The starting design was a 93-residue minibinder modelled against a DUF4279 domain-containing protein from Enterobacterales.

Starting design: NYVEIEVNVILYPDGEINLSAKVYYHVGGEKIPMADIRISFSLDDFDDPDDFHYEKKSEDEKYEAPIRIRFEKSEDGKGVVVRVSAHVRKLPQ

Target: MTKTTVQAEFSISGDEKLDIVKITEMLNINPSKAAIKGERNLNVKREFYHPTSYWIVRTDKEKSYDVEIQTKKILEKFSDKKNELIKIKELYNASISLCLFIEIVDNEKPAIGWSAETNLFLGSIGAESFLDLYIY

Predicted structure:
């Protein structure tokens, strides 16, 4: 039986081209997924072009009853990168967000919330947060 | 205020997939179109999972909708699970 899972995703995205190599170098963090608007989508055999740019770090999808476990993994990677993230937003007119992808199975609900530390970090870089919630 | 998402997914016997996602923002009794996304691909096209990202604006440019469409193969490998999310925010003037 599938269990309730949580995945956290930290995203830099925009309707302009992102310099993925530069962003990776500035942050010294390899992305889980990245795309440049207008370039060929290499994950698809058919000729398909990315409609937007993104640079994304995501956690593994894990059995979890507390979303803070996943958000903490994101903070461990990014909490000391505030200045770089602000500069990236300005250079590329980009948006930064934290998304919690949650799949609830058999009414096994996790604790869902943002810690004071998470809120402070997101606020300091002007990032939004989202829930992408699916209930089975 | 709320966001409406209409999704139609057709999987053909040969493995072709057609997806239509229409996104509307309901505000003040008005229904504002935000997106009409159409994607065609083959079940064989993806490493699993995969994401499509869109940043759509209303015609009057008052609103912006980041939209995520996530695809993954079903557990038996013969179908597709599609998840669509959208958030609408008001743009500064």
């Amino acid at each position: 039986m599938t269990k309730t899972t949580v995945q956290a995703e930290f995203s830099i995205s925009g309707d302009e081209k992102l310099d993925i190599v530069k962003i990776t170098e500035m942050l010294n963090i390899n992305p889980s997924k990245a795309a440049i608007k207008g370039e060929r989508n290499l994950n698809v055999k058919r000729e398909f072009y990315h409609p937007t740019s993104y640079w994304i770090v995501r956690t593994d999808k894990e059995k979890s009853y507390d979303v803070e476990i996943q958000t903490k993994k994101i903070l461990e990677k990014f909490s000391d990168k505030k200045n770089e993230l602000i500069k990236i937003k300005e250079l590329y007119n980009a948006s930064i967000s934290l998304c919690l992808f949650i799949e609830i199975v058999d009414n096994e609900k996790p604790a869902i919330g943002w810690s004071a530390e998470t809120n402070l970090f997101l606020g300091s870089i002007g990032a939004e947060s989202f829930l992408d919630l699916y209930i089975y | 205020n709320y966001v409406e998402i209409e999704v139609n997914v057709i999987l053909y016997p040969d493995g072709e997939i057609n997806l239509s996602a229409k996104v509307y923002y309901h505000v003040g009794g008005e229904k504002i179109p935000m997106a009409d996304i159409r994607i065609s691909f083959s079940l064989d096209d993806f490493d699993d999972p995969d994401d499509f990202h869109y940043e759509k604006k209303s015609e009057d440019e008052k609103y912006e909708a980041p939209i995520r469409i996530r695809f993954e193969k079903s557990e038996d490998g013969k179908g597709v699970v599609v998840r669509v999310s959208a958030h609408v925010r008001k743009l500064p003037q």

The binder's fourth strand lay along target P51, T52 and Y54, while its third strand and the following loop met the target loop carrying V44, R46 and F48. Its fifth and sixth strands faced the target's strands, where binder R68, R83 and R89 formed salt bridges with target E9, E103 and E128, respectively.

Every structure and effect described here came from computer prediction rather than measurement. Each variant was built from the best design so far and compared with it, and substitutions were kept only where stated.

## Variant 1

The substitutions were D to N at position 44 and V to I at position 84. The original residues only grazed target K45 and Y134, respectively. Calculations indicated that the pair disfavored complex formation. No reliable pose emerged, and such faint original contacts did not explain the loss.

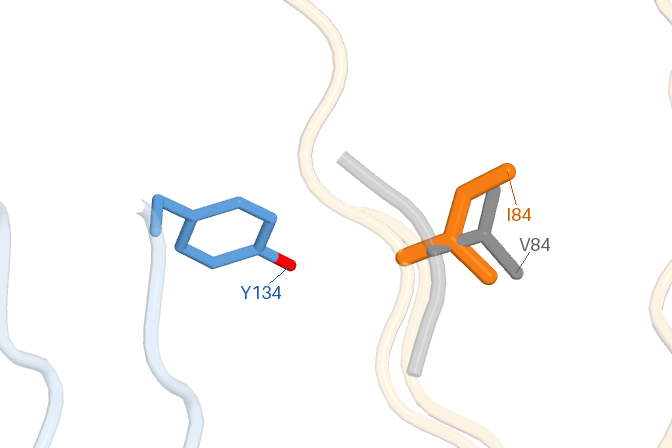
V to I at position 84 near target Y134, overlaid on the earlier pose, with the old side chain gray, the new one orange and the target blue. Throughout, dashed lines are the polar contacts of just the one model drawn; the text counts only contacts that most of the models share.

## Variant 2

This variant combined F to L at position 41 with D to V at position 50. Binder F41 had brushed target R46, and binder D50 had formed a salt bridge with target K33. The prediction was that binding went up sharply, and both substitutions were kept.

Binder L41 now rested against target F48, and V50 against target N43. Nearby, binder H53 gained a hydrogen bond to target K33, while binder D51 lost both its repulsive approach to target E9 and its salt bridge with target R58. Better nonpolar packing along the target loop may have outweighed the lost charge pairs.

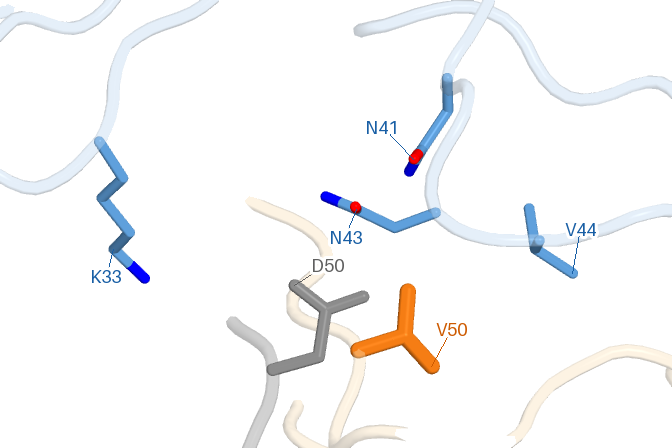
D to V at position 50, with target K33, N41, N43 and V44.

## Variant 3

Next came E to D at position 16, I to V at position 39 and R to Q at position 70. The old residues had, respectively, paired with target R46, packed against target F48 and sat near the like-charged target R58. The result was predicted to bind more loosely than the best design so far. Binder V39 still met target F48 and Q70 had no stable partner, while D16 lost the salt bridge, perhaps because aspartate was too short.

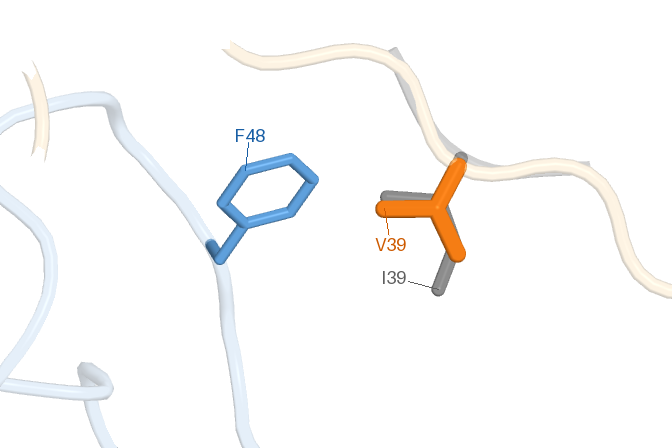
I to V at position 39, beside target F48.

## Variant 4

L to E at position 41 accompanied H to W at position 53 and R to E at position 70. Binder L41 had touched target F48, H53 had contacted target K33, T52 and Y54, and R70 had lain near target R58. The predicted direction for binding was steeply downward. The pose was uncertain, but placing a charge against an aromatic ring was one plausible cost.

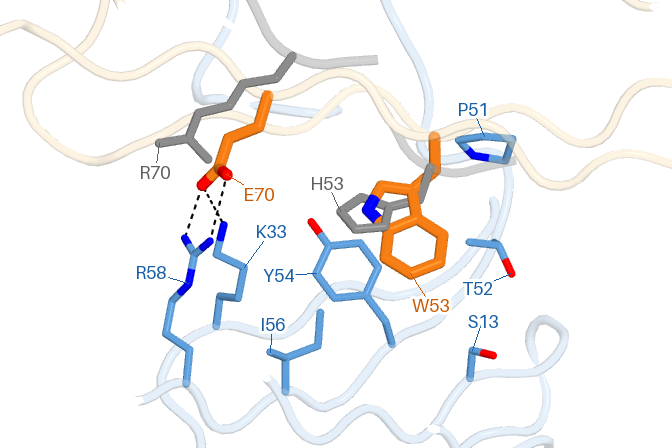
H to W at position 53 and R to E at position 70, with target K33, T52, Y54 and R58.

## Variant 5

Y to A at position 54 removed a ring lying against target P51, and R to S at position 68 removed a charge paired with target E9 and close to target K33. Calculations indicated that these substitutions strongly disfavored complex formation. The binder could not be placed reliably, and the small replacements probably could not reach the old partners.

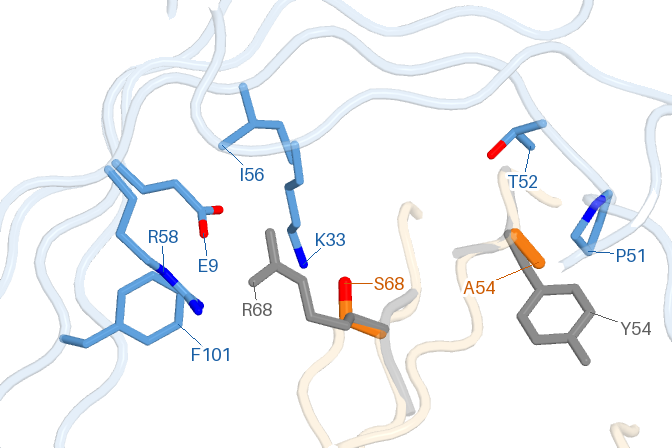
R to S at position 68 and Y to A at position 54, overlaid on the earlier pose near target E9, K33 and P51.

## Variant 6

The substitutions were S to K at position 42, D to G at position 45 and H to I at position 87. Binder S42 had skimmed target R46, D45 had engaged target V44, K45 and R46, and H87 had met target F130 and D132. Predicted binding was far down, with no dependable pose. Removing an acid and adding a lysine beside a positively charged target loop may have contributed.

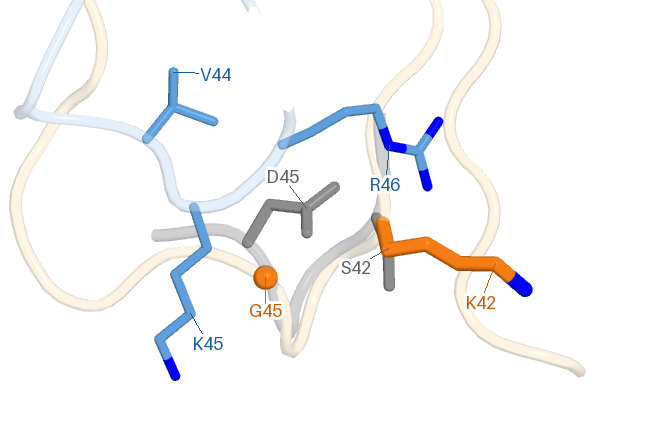
D to G at position 45 and S to K at position 42, overlaid on the earlier pose near target V44, K45 and R46.

## Variant 7

D to A at position 45 came with D to F at position 51 and E to T at position 55. The aspartates had formed salt bridges with target R46 and K33, respectively, and the glutamate had contacted target S13 and T52. The result was modelled as a much looser binder than the best design so far.

It adopted a different pose, with binder F51 against target F101, T55 just reaching target S95, and A45 lacking a steady partner. The lost acids may have helped hold the earlier arrangement.

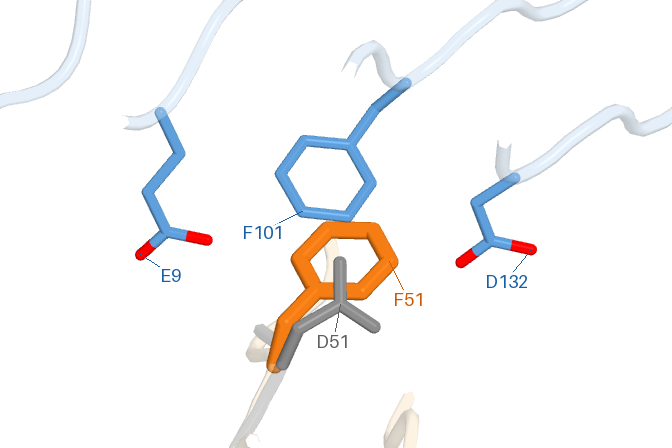
D to F at position 51 near target E9, F101 and D132, with the old binder overlaid on the new pose.

## Variant 8

This variant paired F to R at position 46 with E to Q at position 55. Binder F46 had lightly touched target N43, and E55 had hydrogen-bonded to target S13. Computed binding headed sharply downward, and the pose was unresolved. The new arginine might have been repelled by the basic target loop, although its effect was not isolated.

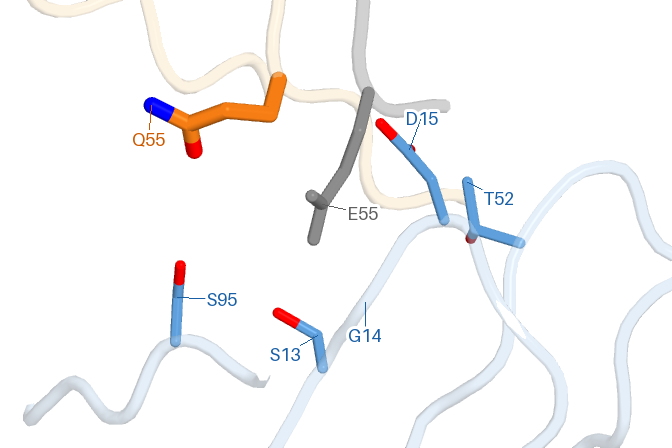
E to Q at position 55, with target S13, G14, D15, T52 and S95.

## Variant 9

S to N at position 40 joined H to F at position 53 and E to L at position 55. Binder S40 had made a backbone hydrogen bond to target R46, H53 had met target K33, T52 and Y54, and E55 had met target S13 and T52. Calculations indicated that the combination favored complex formation, and all three were carried forward.

Binder N40 kept the backbone bond, F53 lost target K33 but reached target I56, and L55 settled against target G14 and D15. The added packing may have more than repaid the lost hydrogen bonds.

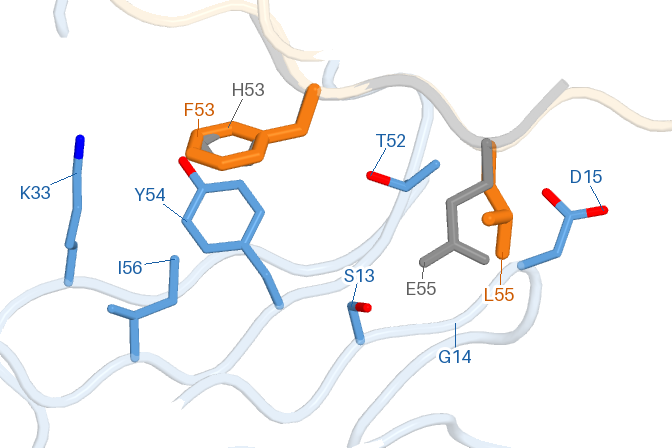
H to F at position 53 and E to L at position 55, with target G14, D15, Y54 and I56.

## Variant 10

The substitutions were V to K at position 50, L to R at position 55 and H to W at position 87. Binder V50 had touched target N43, L55 target G14 and D15, and H87 target F130 and D132. The prediction put binding far down and gave no trustworthy pose. Lysine near target K33, or the bulk of tryptophan, could have been responsible.

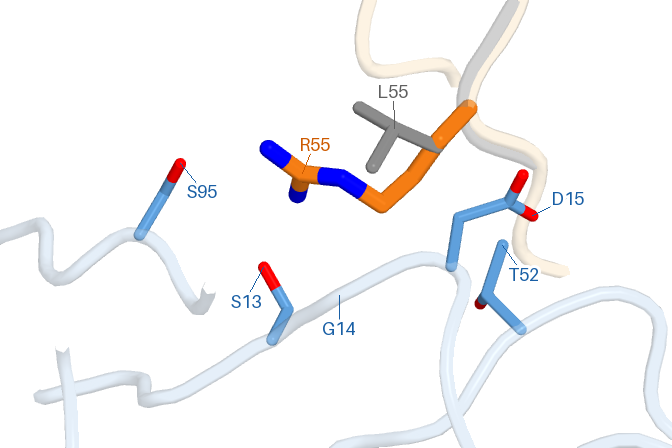
L to R at position 55, overlaid on the earlier pose near target G14, D15 and T52.

## Variant 11

F to I at position 52 was combined with F to H at position 53. The first phenylalanine had leaned on target F48, and the second on target Y54 and I56. The result was predicted to bind more tightly than the best design so far, and replaced it.

Binder I52 touched both target F48 and P51, while H53 gave up target I56. Binder L41, P49 and V50 gained contacts with target R46, N43 and V44, respectively, although binder S85 lost a hydrogen bond to target D132. The smaller, branched isoleucine may have let the target loop nestle closer.

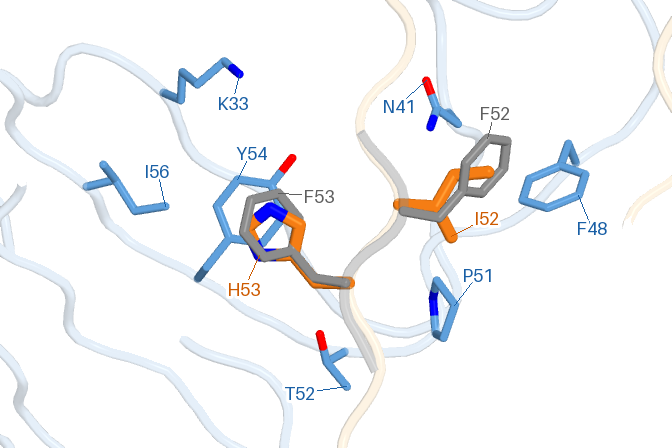
F to I at position 52 and F to H at position 53, with target F48, P51, Y54 and I56.

## Variant 12

P to F at position 49 came with I to F at position 52. Binder P49 had made a backbone hydrogen bond to target N43, and I52 had packed against target F48 and P51. The computed direction for binding was strongly downward.

Binder F49 found no lasting partner and F52 retained only target F48. Neighboring contacts with target N41, V44 and R46 disappeared. Contacts gained on the target's strands apparently could not offset the poorer fit along its loop.

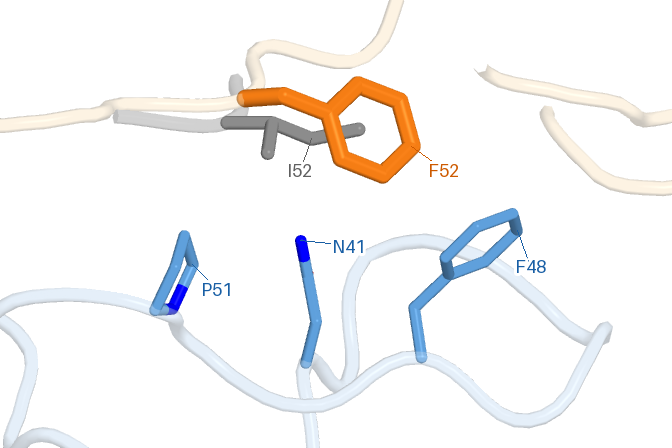
I to F at position 52, with target N41, F48 and P51.

## Variant 13

This variant carried D to E at position 44 and V to A at position 84. Binder D44 had made a backbone hydrogen bond to target K45, and V84 had grazed target Y134. Calculations indicated that the pair was roughly neutral toward complex formation. Binder E44 only brushed target K45 and A84 made no steady contact, suggesting that neither original side chain was essential.

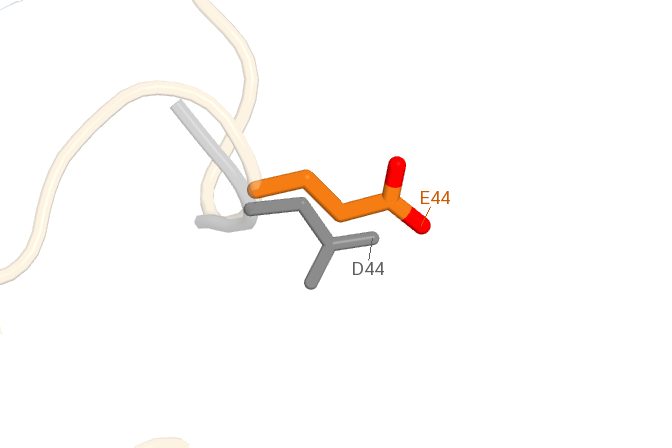
D to E at position 44, with no target residue close enough to draw.

## Variant 14

S to W at position 42 and D to Y at position 47 replaced residues in slight contact with target R46 and K45, respectively. Predicted binding fell steeply, leaving no reliable pose. The old contacts did not explain this, though large rings might have distorted the binder's loop.

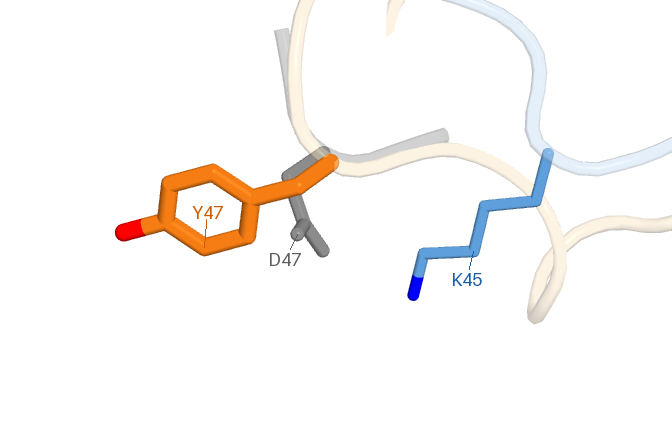
D to Y at position 47, overlaid on the earlier pose near target K45.

## Variant 15

H to F at position 53 was paired with S to T at position 85. Binder H53 had met target T52 and Y54, and S85 had skimmed target D132 and Y134. The result was expected to bind more loosely than the best design so far.

Binder F53 reached target I56, and T85 engaged target D132 and Y134 more fully. However, the backbone hydrogen bonds from binder P49 and D51 to target N43 and N41 vanished, which may have mattered more.

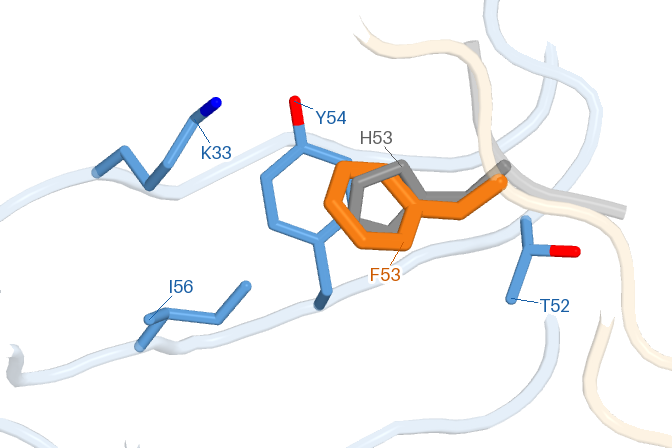
H to F at position 53, with target K33, T52, Y54 and I56.

## Variant 16

I to Q at position 39 and H to M at position 53 replaced side chains resting on target F48 and Y54, respectively. Predicted binding moved downward. Those contacts survived and binder M53 added target I56, but the backbone bonds to target N41 and N43 were again lost. Reaching target I56 may have come at the expense of the loop.

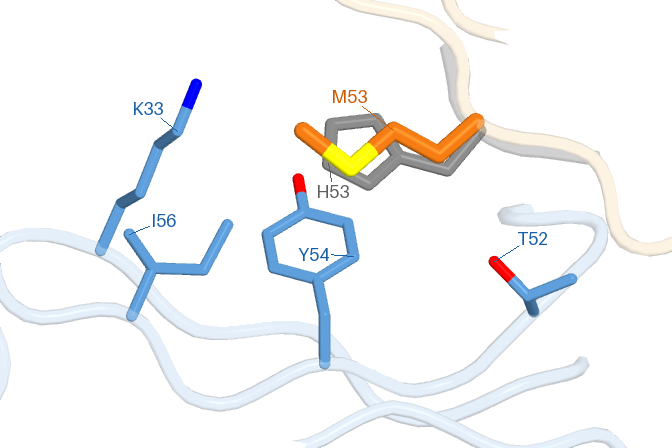
H to M at position 53, with target K33, T52, Y54 and I56.

## Variant 17

The substitutions were L to K at position 55 and R to Y at position 89. Binder L55 had lain against target G14, D15 and T52, while R89 had a hydrogen bond to target S95 and a salt bridge with target E128. Calculations indicated little effect on complex formation.

Binder K55 hydrogen-bonded to target S13, T52 and S95, and Y89 packed against target E128 and F130. One site exchanged packing for polar contacts and the other did the reverse, so the effects may have balanced.

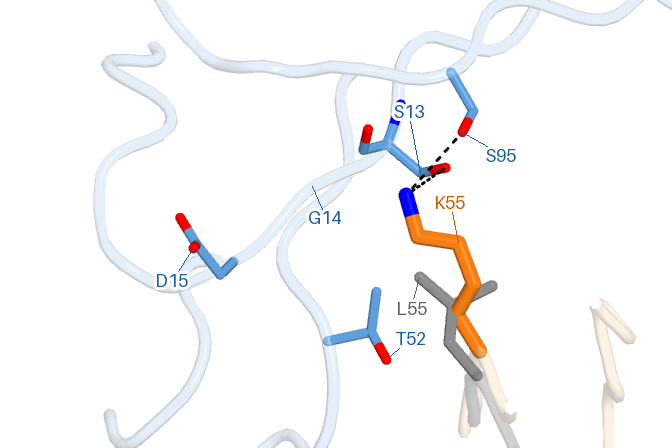
L to K at position 55, with target S13, G14, D15, T52 and S95.

## Variant 18

D to Y at position 44 accompanied D to G at position 45. Both aspartates had made backbone hydrogen bonds to target K45, and binder D45 had also formed a salt bridge with target R46. The prediction was that binding dropped sharply. The bonds to target K45 persisted, but binder positions 40, 41 and 45 all lost their hold on target R46, suggesting that the acid at position 45 had anchored that arginine.

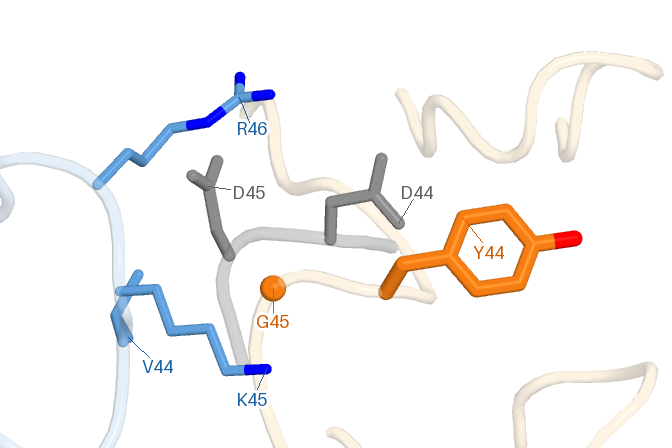
D to Y at position 44 and D to G at position 45, with target V44, K45 and R46.

## Variant 19

N to Q at position 40 joined L to W at position 41 and H to G at position 87. Binder N40 and L41 had contacted target R46, while H87 had packed against target F130 and hydrogen-bonded to target D132. The result was predicted to bind far more loosely than the best design so far. No clear pose emerged, and either crowding by tryptophan or loss of the histidine's contacts could have contributed.

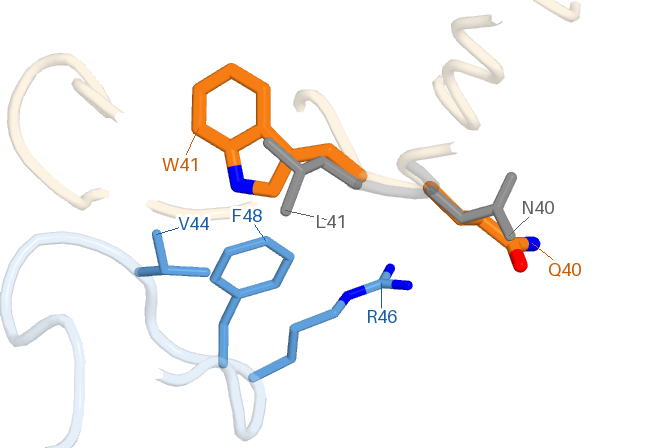
N to Q at position 40 and L to W at position 41, overlaid on the earlier pose near target V44, R46 and F48.

## What the predictions favored

The best design overall was variant 11: NYVEIEVNVILYPDGEINLSAKVYYHVGGEKIPMADIRINLSLDDFDDPVDIHYLKKSEDEKYEAPIRIRFEKSEDGKGVVVRVSAHVRKLPQ

It carried S to N at position 40, F to L at position 41, D to V at position 50, F to I at position 52 and E to L at position 55. It was predicted to bind far better than the start, with a confidently modelled interface.

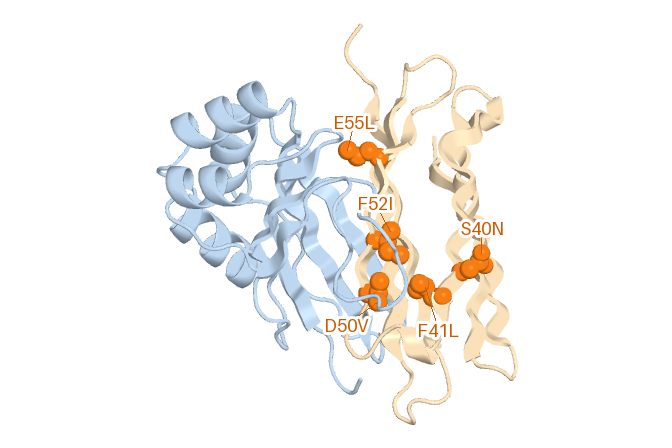
The final complex, with the target pale blue, the binder pale orange and side chains that differ from the start as orange spheres.

Because substitutions always came in groups, the preferences at single positions remained inferences. The predictions favored a close fit to the target loop from N41 to T52, with medium-sized aliphatic side chains at binder positions 39, 41, 50 and 52 and intact backbone hydrogen bonds from binder P49 and D51. They also favored acids at binder positions 16 and 45, facing target R46.

Elsewhere, they favored binder Y54 against target P51, histidines at binder positions 53 and 87 against target Y54 and F130, and binder R68 paired with target E9. Leucine suited binder position 55, although lysine was tolerated there alongside tyrosine at position 89.

The predictions went against variants that removed the acid at binder position 45, added positive charge near the basic target loop, or placed large rings at binder positions 41, 42, 47 or 49. Extra packing on the target's strands was not favored when it came with lost backbone bonds to that loop.